# Nanobody substitutions at the interface with UPF0235 protein EF812_04715

An aspartate near the end of the target chain, met by two binder arginines, marked the site that the starting nanobody occupied on UPF0235 protein EF812_04715 from Methanosarcinales. The site also included a phenylalanine-bearing loop, short stretches of strand and a partly hydrophobic helical surface. All structures and outcomes here are predictions, with no affinity measurements behind them.

Target sequence: MSLSNALHTIHDGVCIDVDVNAGAKFFQIQGYNQWRKRIEVRVSSVPQKGLANKELMVEFSTLFNVPLQKISICSGSTASKKSIKIHNISIDKVLRIVEDILHDG

Starting nanobody: EVQLVESGGGVVQPGRSLRLSCAASGFTFRFRPMHWVRQAPGKGLEWIGNIRVTGITIYNPSLKSLVTISRDDSTNTLYLQMNSLRAEDTAIYYCARAPSKSEELSYWGKGTLVTVSS

Predicted complex (target, then binder):
Amino acid sequence: MSLSNALHTIHDGVCIDVDVNAGAKFFQIQGYNQWRKRIEVRVSSVPQKGLANKELMVEFSTLFNVPLQKISICSGSTASKKSIKIHNISIDKVLRIVEDILHDG
Amino acid sequence: EVQLVESGGGVVQPGRSLRLSCAASGFTFRFRPMHWVRQAPGKGLEWIGNIRVTGITIYNPSLKSLVTISRDDSTNTLYLQMNSLRAEDTAIYYCARAPSKSEELSYWGKGTLVTVSS
Repeated sequence: MSLSNALHTIHDGVCIDVDVNAGAKFFQIQGYNQWRKRIEVRVSSVPQKGLANKELMVEFSTLFNVPLQKISICSGSTASKKSIKIHNISIDKVLRIVEDILHDG
Repeated sequence: EVQLVESGGGVVQPGRSLRLSCAASGFTFRFRPMHWVRQAPGKGLEWIGNIRVTGITIYNPSLKSLVTISRDDSTNTLYLQMNSLRAEDTAIYYCARAPSKSEELSYWGKGTLVTVSS
């Protein structure tokens, strides 16, 4: 599954490569771009410093059931292409959840 | 298959409150934002609001004071609480969700009719 190319194991968790589109009507994991090897994400925040990052971390905290304190943005804090570290979760669990979301039915 | 089934509609007197339910199946409910939409007789669709997986809600500004959307992820149920109902709230009420690749609502229930009348 090429989706796994956006996911990278770290010591106690997963690094997720995303491409963030701001200004959407609501937050959604939208798809996977195989050329960029990034999970595409829509956020409803305006494209202002910090707002999209906060929305992204809160939504991931809920989806992956991991405390917010275990989530950080490790690169791209001011860019649409970001990498998100999530601790205390396996790569298989992240893959399963994202695959479920992208299967629309 | 995705199924959304609304219930709780009926005839209610003006000024009363009503809670609608939407039972979801065929997908992992807790991973999906959910929406309520209504259609009054002879009118177009009117978006009521949505609720995110986090439980955060956004409402149509014209309805914000009249409605509350909530969700129970343990029972896969979406709720719409409506207060101080008026005749103009008479409509078919639908729950809906969008697919991942679009913001367009493409999964709909059959709706439940609410008639506000004395």

Numbering is sequential along each chain and follows no antibody scheme. Substitutions were made in the binder, and each mutant was compared with the template, the best design up to that point.

## Contacts around the target's phenylalanine loop and acidic helix

The P33S/R52H mutant ranked far worse. In the template, P33 of CDR1 lay against target F26, while R52 of CDR2 hydrogen-bonded to target S44 and formed salt bridges with E55 and E59. The mutant could not be placed reliably. Histidine, shorter and mostly neutral, may have failed to replace arginine, although neither substitution was tested alone.

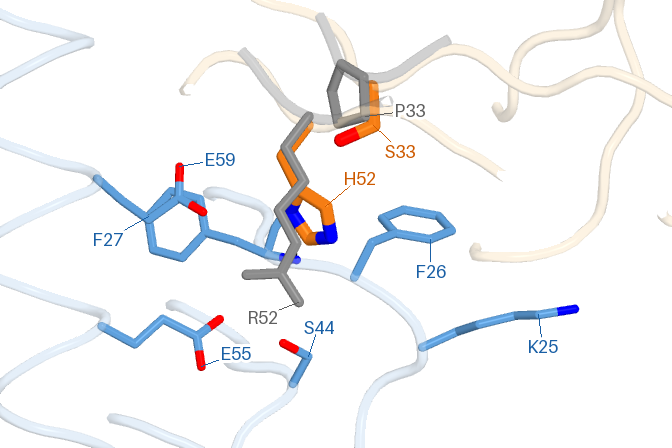
R52H and P33S are shown near target F26, S44, E55 and E59, with old side chains gray, new ones orange and target residues blue. These views use one predicted model apiece and draw its polar contacts as dashes; a bond that most other predictions lack is treated as absent in the text.

With E103L in CDR3, predicted affinity fell sharply. Glutamate had touched target A24, K25 and F26 and hydrogen-bonded to the K25 backbone, whereas leucine kept only the F26 contact. Binder P33 also lost target F26, and binder S100 its bond to the target I101 backbone. The carboxylate probably anchored CDR3 in a way that a hydrocarbon could not.

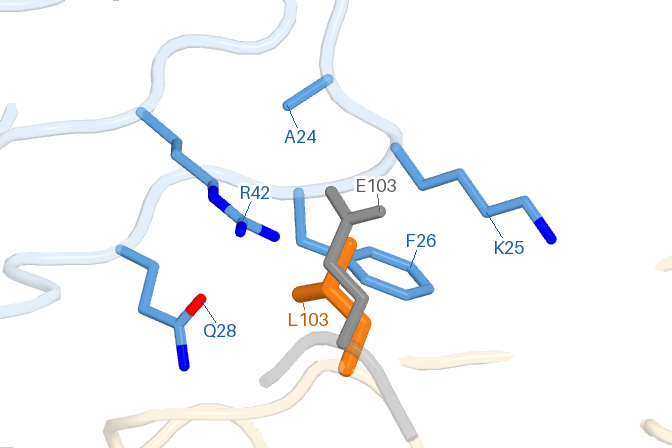
E103L is shown beside target A24, K25, F26 and R42.

The predicted effect of P33L with T54S was negative. Leucine preserved the contact with target F26. In CDR2, serine exchanged threonine's packing against target V58, E59 and T62 for a hydrogen bond to E59, and binder R52 gained packing against target E55 and E59. Either the missing methyl group or the bulkier leucine could have been responsible.

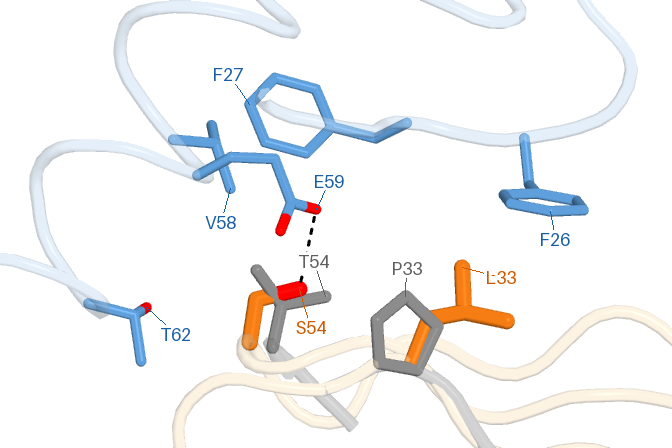
T54S and P33L are shown with target F26, V58, E59 and T62.

Combining R30Q with R52L was predicted to be severely damaging, and no dependable complex emerged. R30 of CDR1 had only grazed target T62 and L63. The likelier cause was removal of R52's charge opposite target E55 and E59, though the pair left this unresolved.

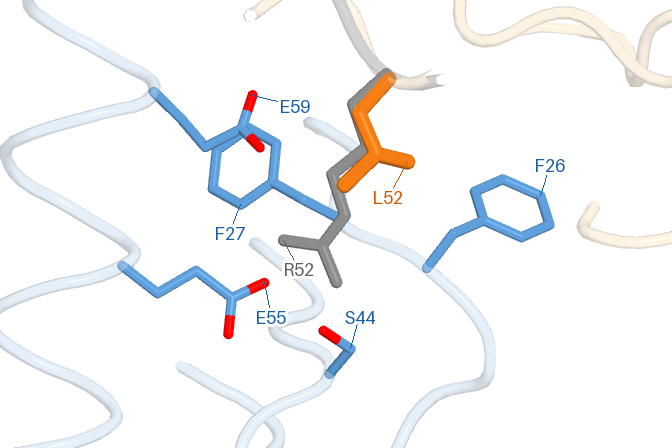
R52L is laid onto the earlier design's pose near target S44, E55 and E59.

## CDR3 and CDR1 at the target's strands and chain end

S100P in CDR3 decreased predicted affinity. Serine had made backbone hydrogen bonds to target Q28, R42 and D104, and side-chain bonds to D104 and the I101 backbone. Proline rested against target L102 and D104 but kept only the Q28 bond, consistent with its lack of a hydroxyl and an amide hydrogen. Binder R32 also lost its salt bridge to target D104.

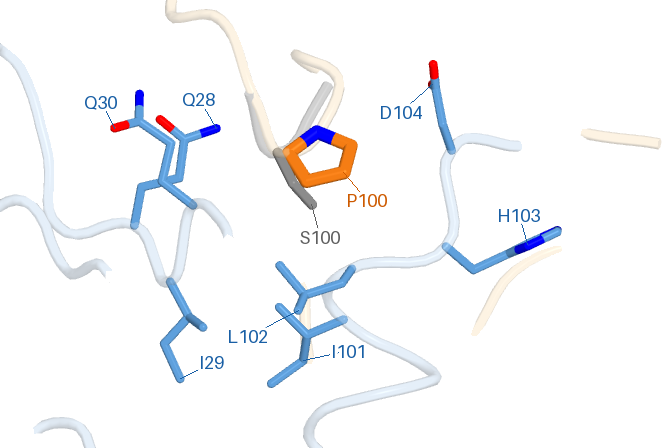
S100P is shown among target Q28, I101, L102 and D104.

The S102R mutant ranked worse. This CDR3 serine had brushed target Q28 and R42, and arginine brushed only Q28. Such marginal contacts did not explain the result.

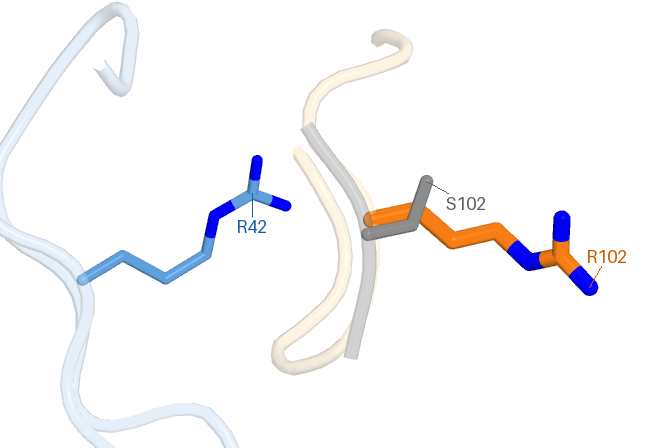
S102R is shown next to target R42.

With R32F in CDR1, predicted affinity rose, and the mutant became the template. Arginine had touched target I101, bonded to the backbone of D100, I101 and H103, and formed a salt bridge with D104. Phenylalanine instead lay against target I101, D104 and G105. Binder F31 gained a backbone bond to target Q28 as binder P99 lost one, and CDR2 gave up a salt bridge to target E59 and packing against T62. An aromatic cover over I101 apparently outweighed the lost polar bonds, perhaps because it was less costly to remove from water.

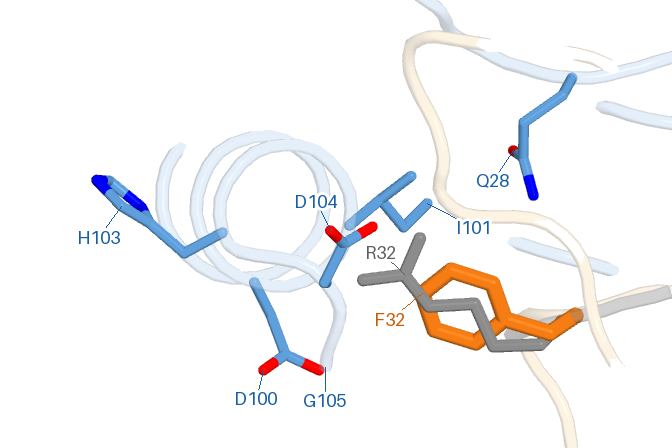
R32F is shown with target D100, I101, D104 and G105.

F31Q together with S102Y ranked far worse than this template, and its binding geometry was uncertain. F31 had occupied a largely nonpolar patch of target L63, I97, D100 and I101, which glutamine would probably suit poorly. Tyrosine may also have disturbed the backbone bond that S102 now made to target R42.

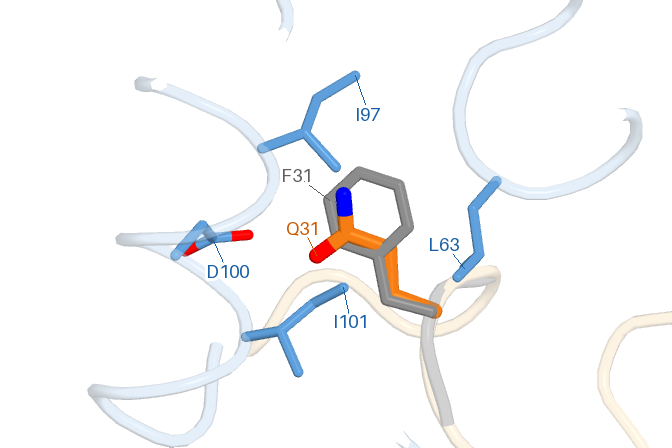
F31Q is laid onto the earlier design's pose beside target L63, I97, D100 and I101.

Pairing S100P with E103D produced a large decrease in predicted affinity. Proline kept the backbone bond to target R42 but lost serine's bonds to I101 and D104. Aspartate retained a salt bridge with target R42 and the bond to the K25 backbone, but lost the A24 contact and the bond to the F26 backbone. Its shorter reach may have added to the cost of proline.

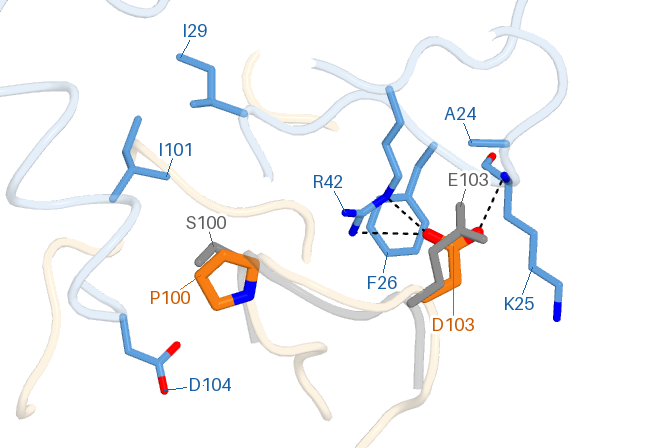
S100P and E103D are shown with target K25, F26, R42, I101 and D104.

## CDR2 on the helical surface

V53I with T57A was predicted to be advantageous, and both were carried forward. Isoleucine met target T62 and L63 as valine had, while position 57 made no steady target contact before or after. The larger side chain may have fitted the helix more closely, but the unchanged contacts did not show which substitution helped.

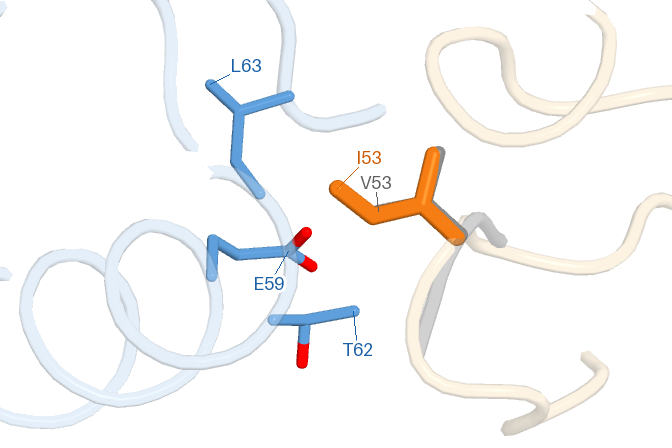
V53I is shown against target E59, T62 and L63.

## CDR3 and CDR1 from the target's loop to its chain end

For G26S with S102M, the predicted effect was strongly negative, and the nanobody had no well-defined placement. G26 of CDR1 had only skimmed target G105, while the S102 backbone had bonded to target R42. Either substitution might have altered a loop's shape, but the contacts offered no clear explanation.

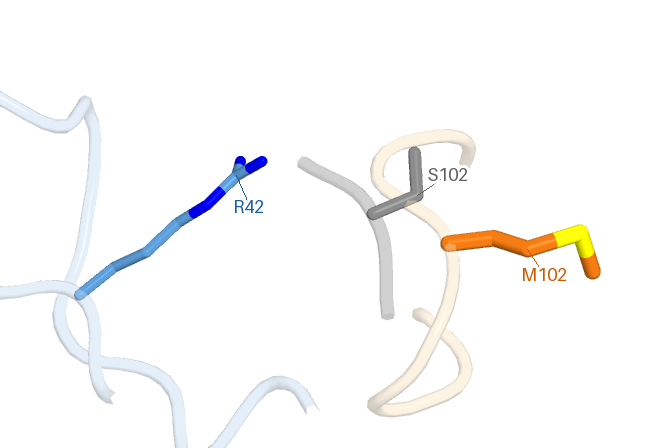
S102M is shown beside target R42.

The S100E/E103L mutant ranked far worse and yielded no trustworthy complex. It removed the side chains that had bonded to the target backbone at I101 and K25, respectively. E103L had already been very damaging alone, so any added penalty from glutamate near target D104 could not be judged.

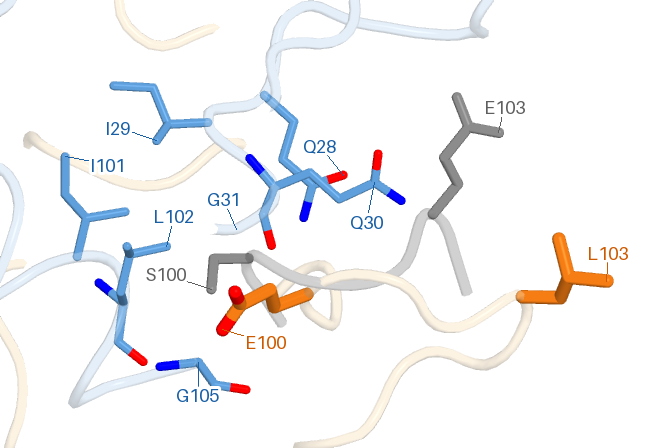
S100E and E103L are shown with target Q28, Q30, I101 and G105.

E103R caused predicted affinity to fall steeply, leaving the binding mode unresolved. Glutamate had lain against target A24, K25, F26 and R42 and accepted a hydrogen bond from the K25 backbone. Arginine's side chain could not accept that bond and would presumably be repelled by these basic residues.

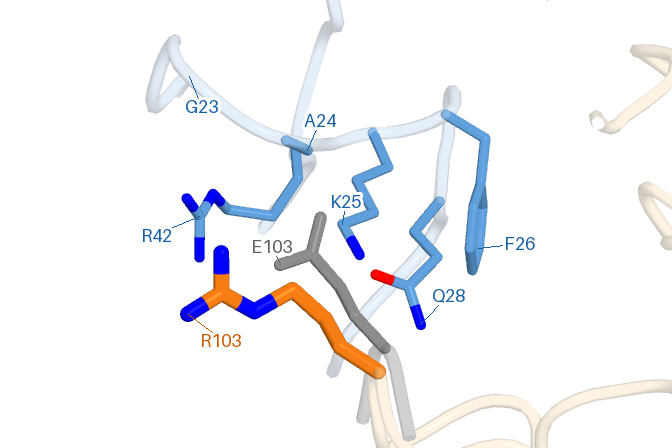
E103R is shown near target A24, K25, F26 and R42.

P99R with S100P was predicted to be tolerated, ranking about level with the template, which was retained. P99 had scarcely reached target R42 and D104, whereas arginine formed a salt bridge with D104. Proline at 100 lost serine's bonds to target I101 and D104 but rested against I101, L102 and D104. Since S100P alone had hurt an earlier template, the salt bridge may have offset its cost.

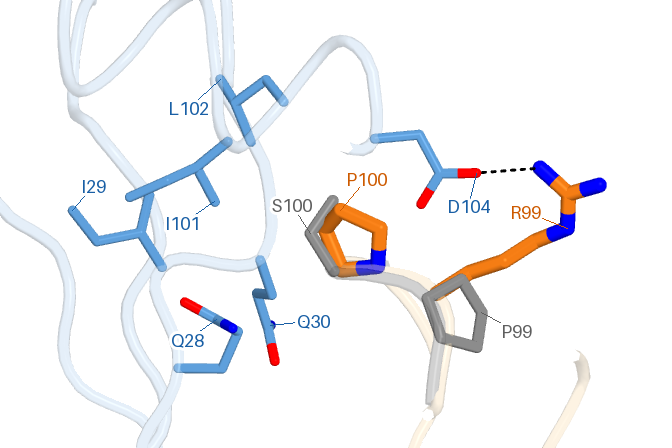
S100P and P99R are shown with target Q28, I101, L102 and D104.

H35N with P99R increased predicted affinity, and both entered the template. R99 again formed a salt bridge with target D104 and now also lay against it. In CDR1, asparagine gave up histidine's contact with target F26, and binder Y107 lost a hydrogen bond to target D104. The new charge pair was a plausible source of the gain, although H35N may have contributed.

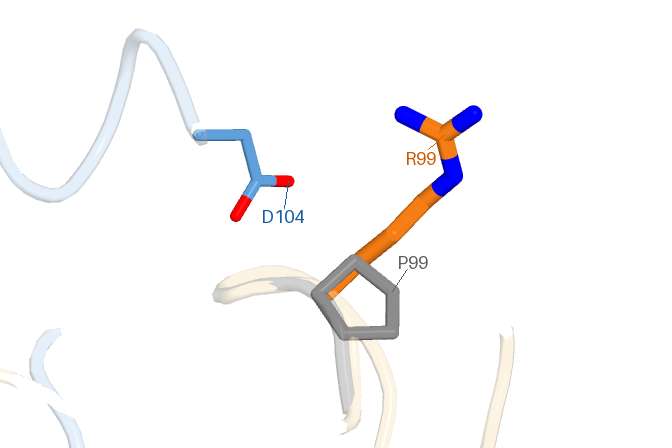
P99R is shown next to target D104.

The F31G/S102G mutant ranked far worse, and its position on the target was uncertain. Glycine at 31 removed the ring that had covered target L63, I97, D100 and I101. Glycine at 102 may have loosened the backbone bonded to target R42, and the two effects could not be separated.

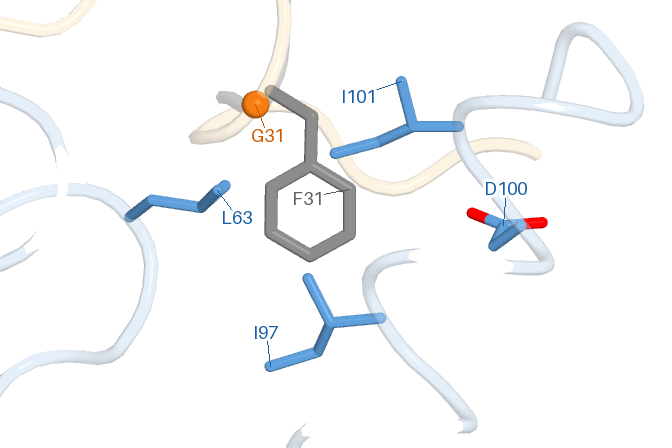
F31G is shown with target L63, I97, D100 and I101.

With S100N and K101Q, predicted affinity decreased greatly. Asparagine kept the backbone bond to target R42 but engaged Q30 and G105 in place of I101 and D104, while position 101 stayed peripheral. Binder R97 lost its salt bridge and R99 its packing with target D104, which gained CDR1 contacts instead. The larger residue at 100 may have displaced the target's chain end.

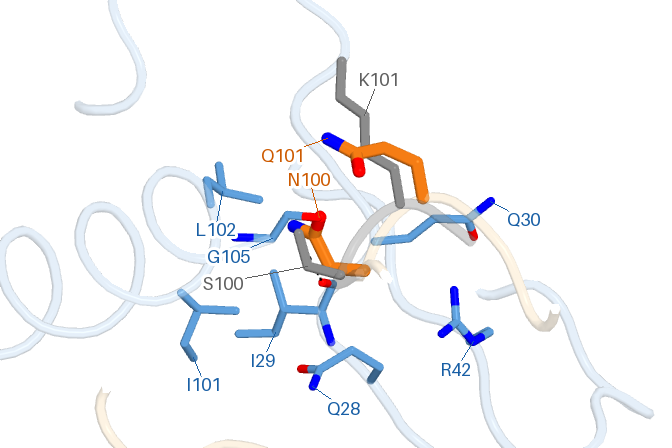
S100N and K101Q are shown near target Q30, R42, I101 and G105.

P33V with Y107R was predicted to be highly damaging, and no reliable arrangement was obtained. P33 had rested on target F26, while Y107 of CDR3 had only lightly touched target D104. Losing proline's rigidity may have unsettled CDR1, but position 33 was never varied alone.

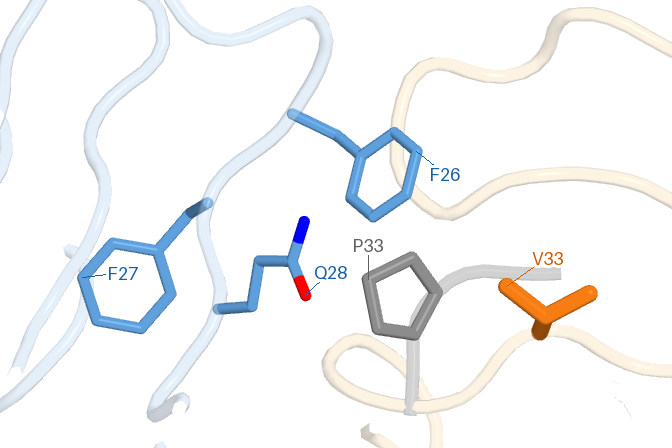
P33V is shown beside target F26, F27 and Q28.

## The interface as a whole

The best design carried R32F, H35N, V53I, T57A and P99R. It ranked far better than the starting nanobody, and its interface was predicted with confidence.

Final nanobody: EVQLVESGGGVVQPGRSLRLSCAASGFTFRFFPMNWVRQAPGKGLEWIGNIRITGIAIYNPSLKSLVTISRDDSTNTLYLQMNSLRAEDTAIYYCARARSKSEELSYWGKGTLVTVSS

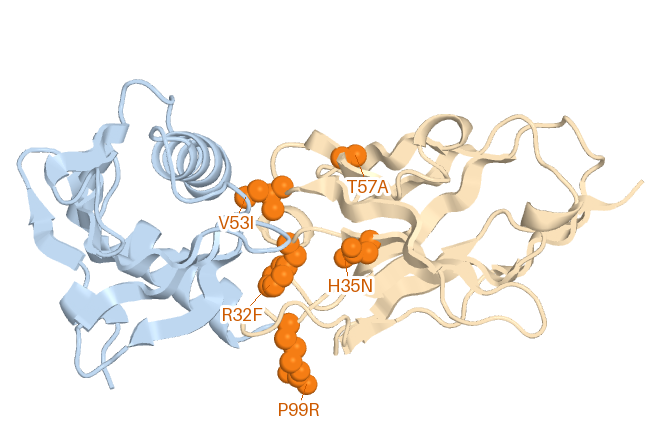
The whole final complex is shown with the target pale blue, the binder pale orange and side chains that differ from the start as orange spheres.

Against the target's helices, the predictions favored nonpolar binder side chains: phenylalanines at 31 and 32 over the patch around target I101, and a branched aliphatic residue at 53 against target T62 and L63. Elsewhere they favored specific polar partners. These were arginines at binder 97 and 99 for target D104, a small serine at binder 100 for the target I101 backbone, and glutamate at binder 103 for the target K25 backbone.

The predictions also supported keeping binder P33 on target F26, R52 by target S44, T54 on target T62 and S102 by target R42, although most of that evidence came from paired substitutions. The clearest changes to avoid were leucine or arginine at 103, arginine at 102 and proline at 100 on its own. Both mutants that lost the ring at 31 were also strongly disfavored.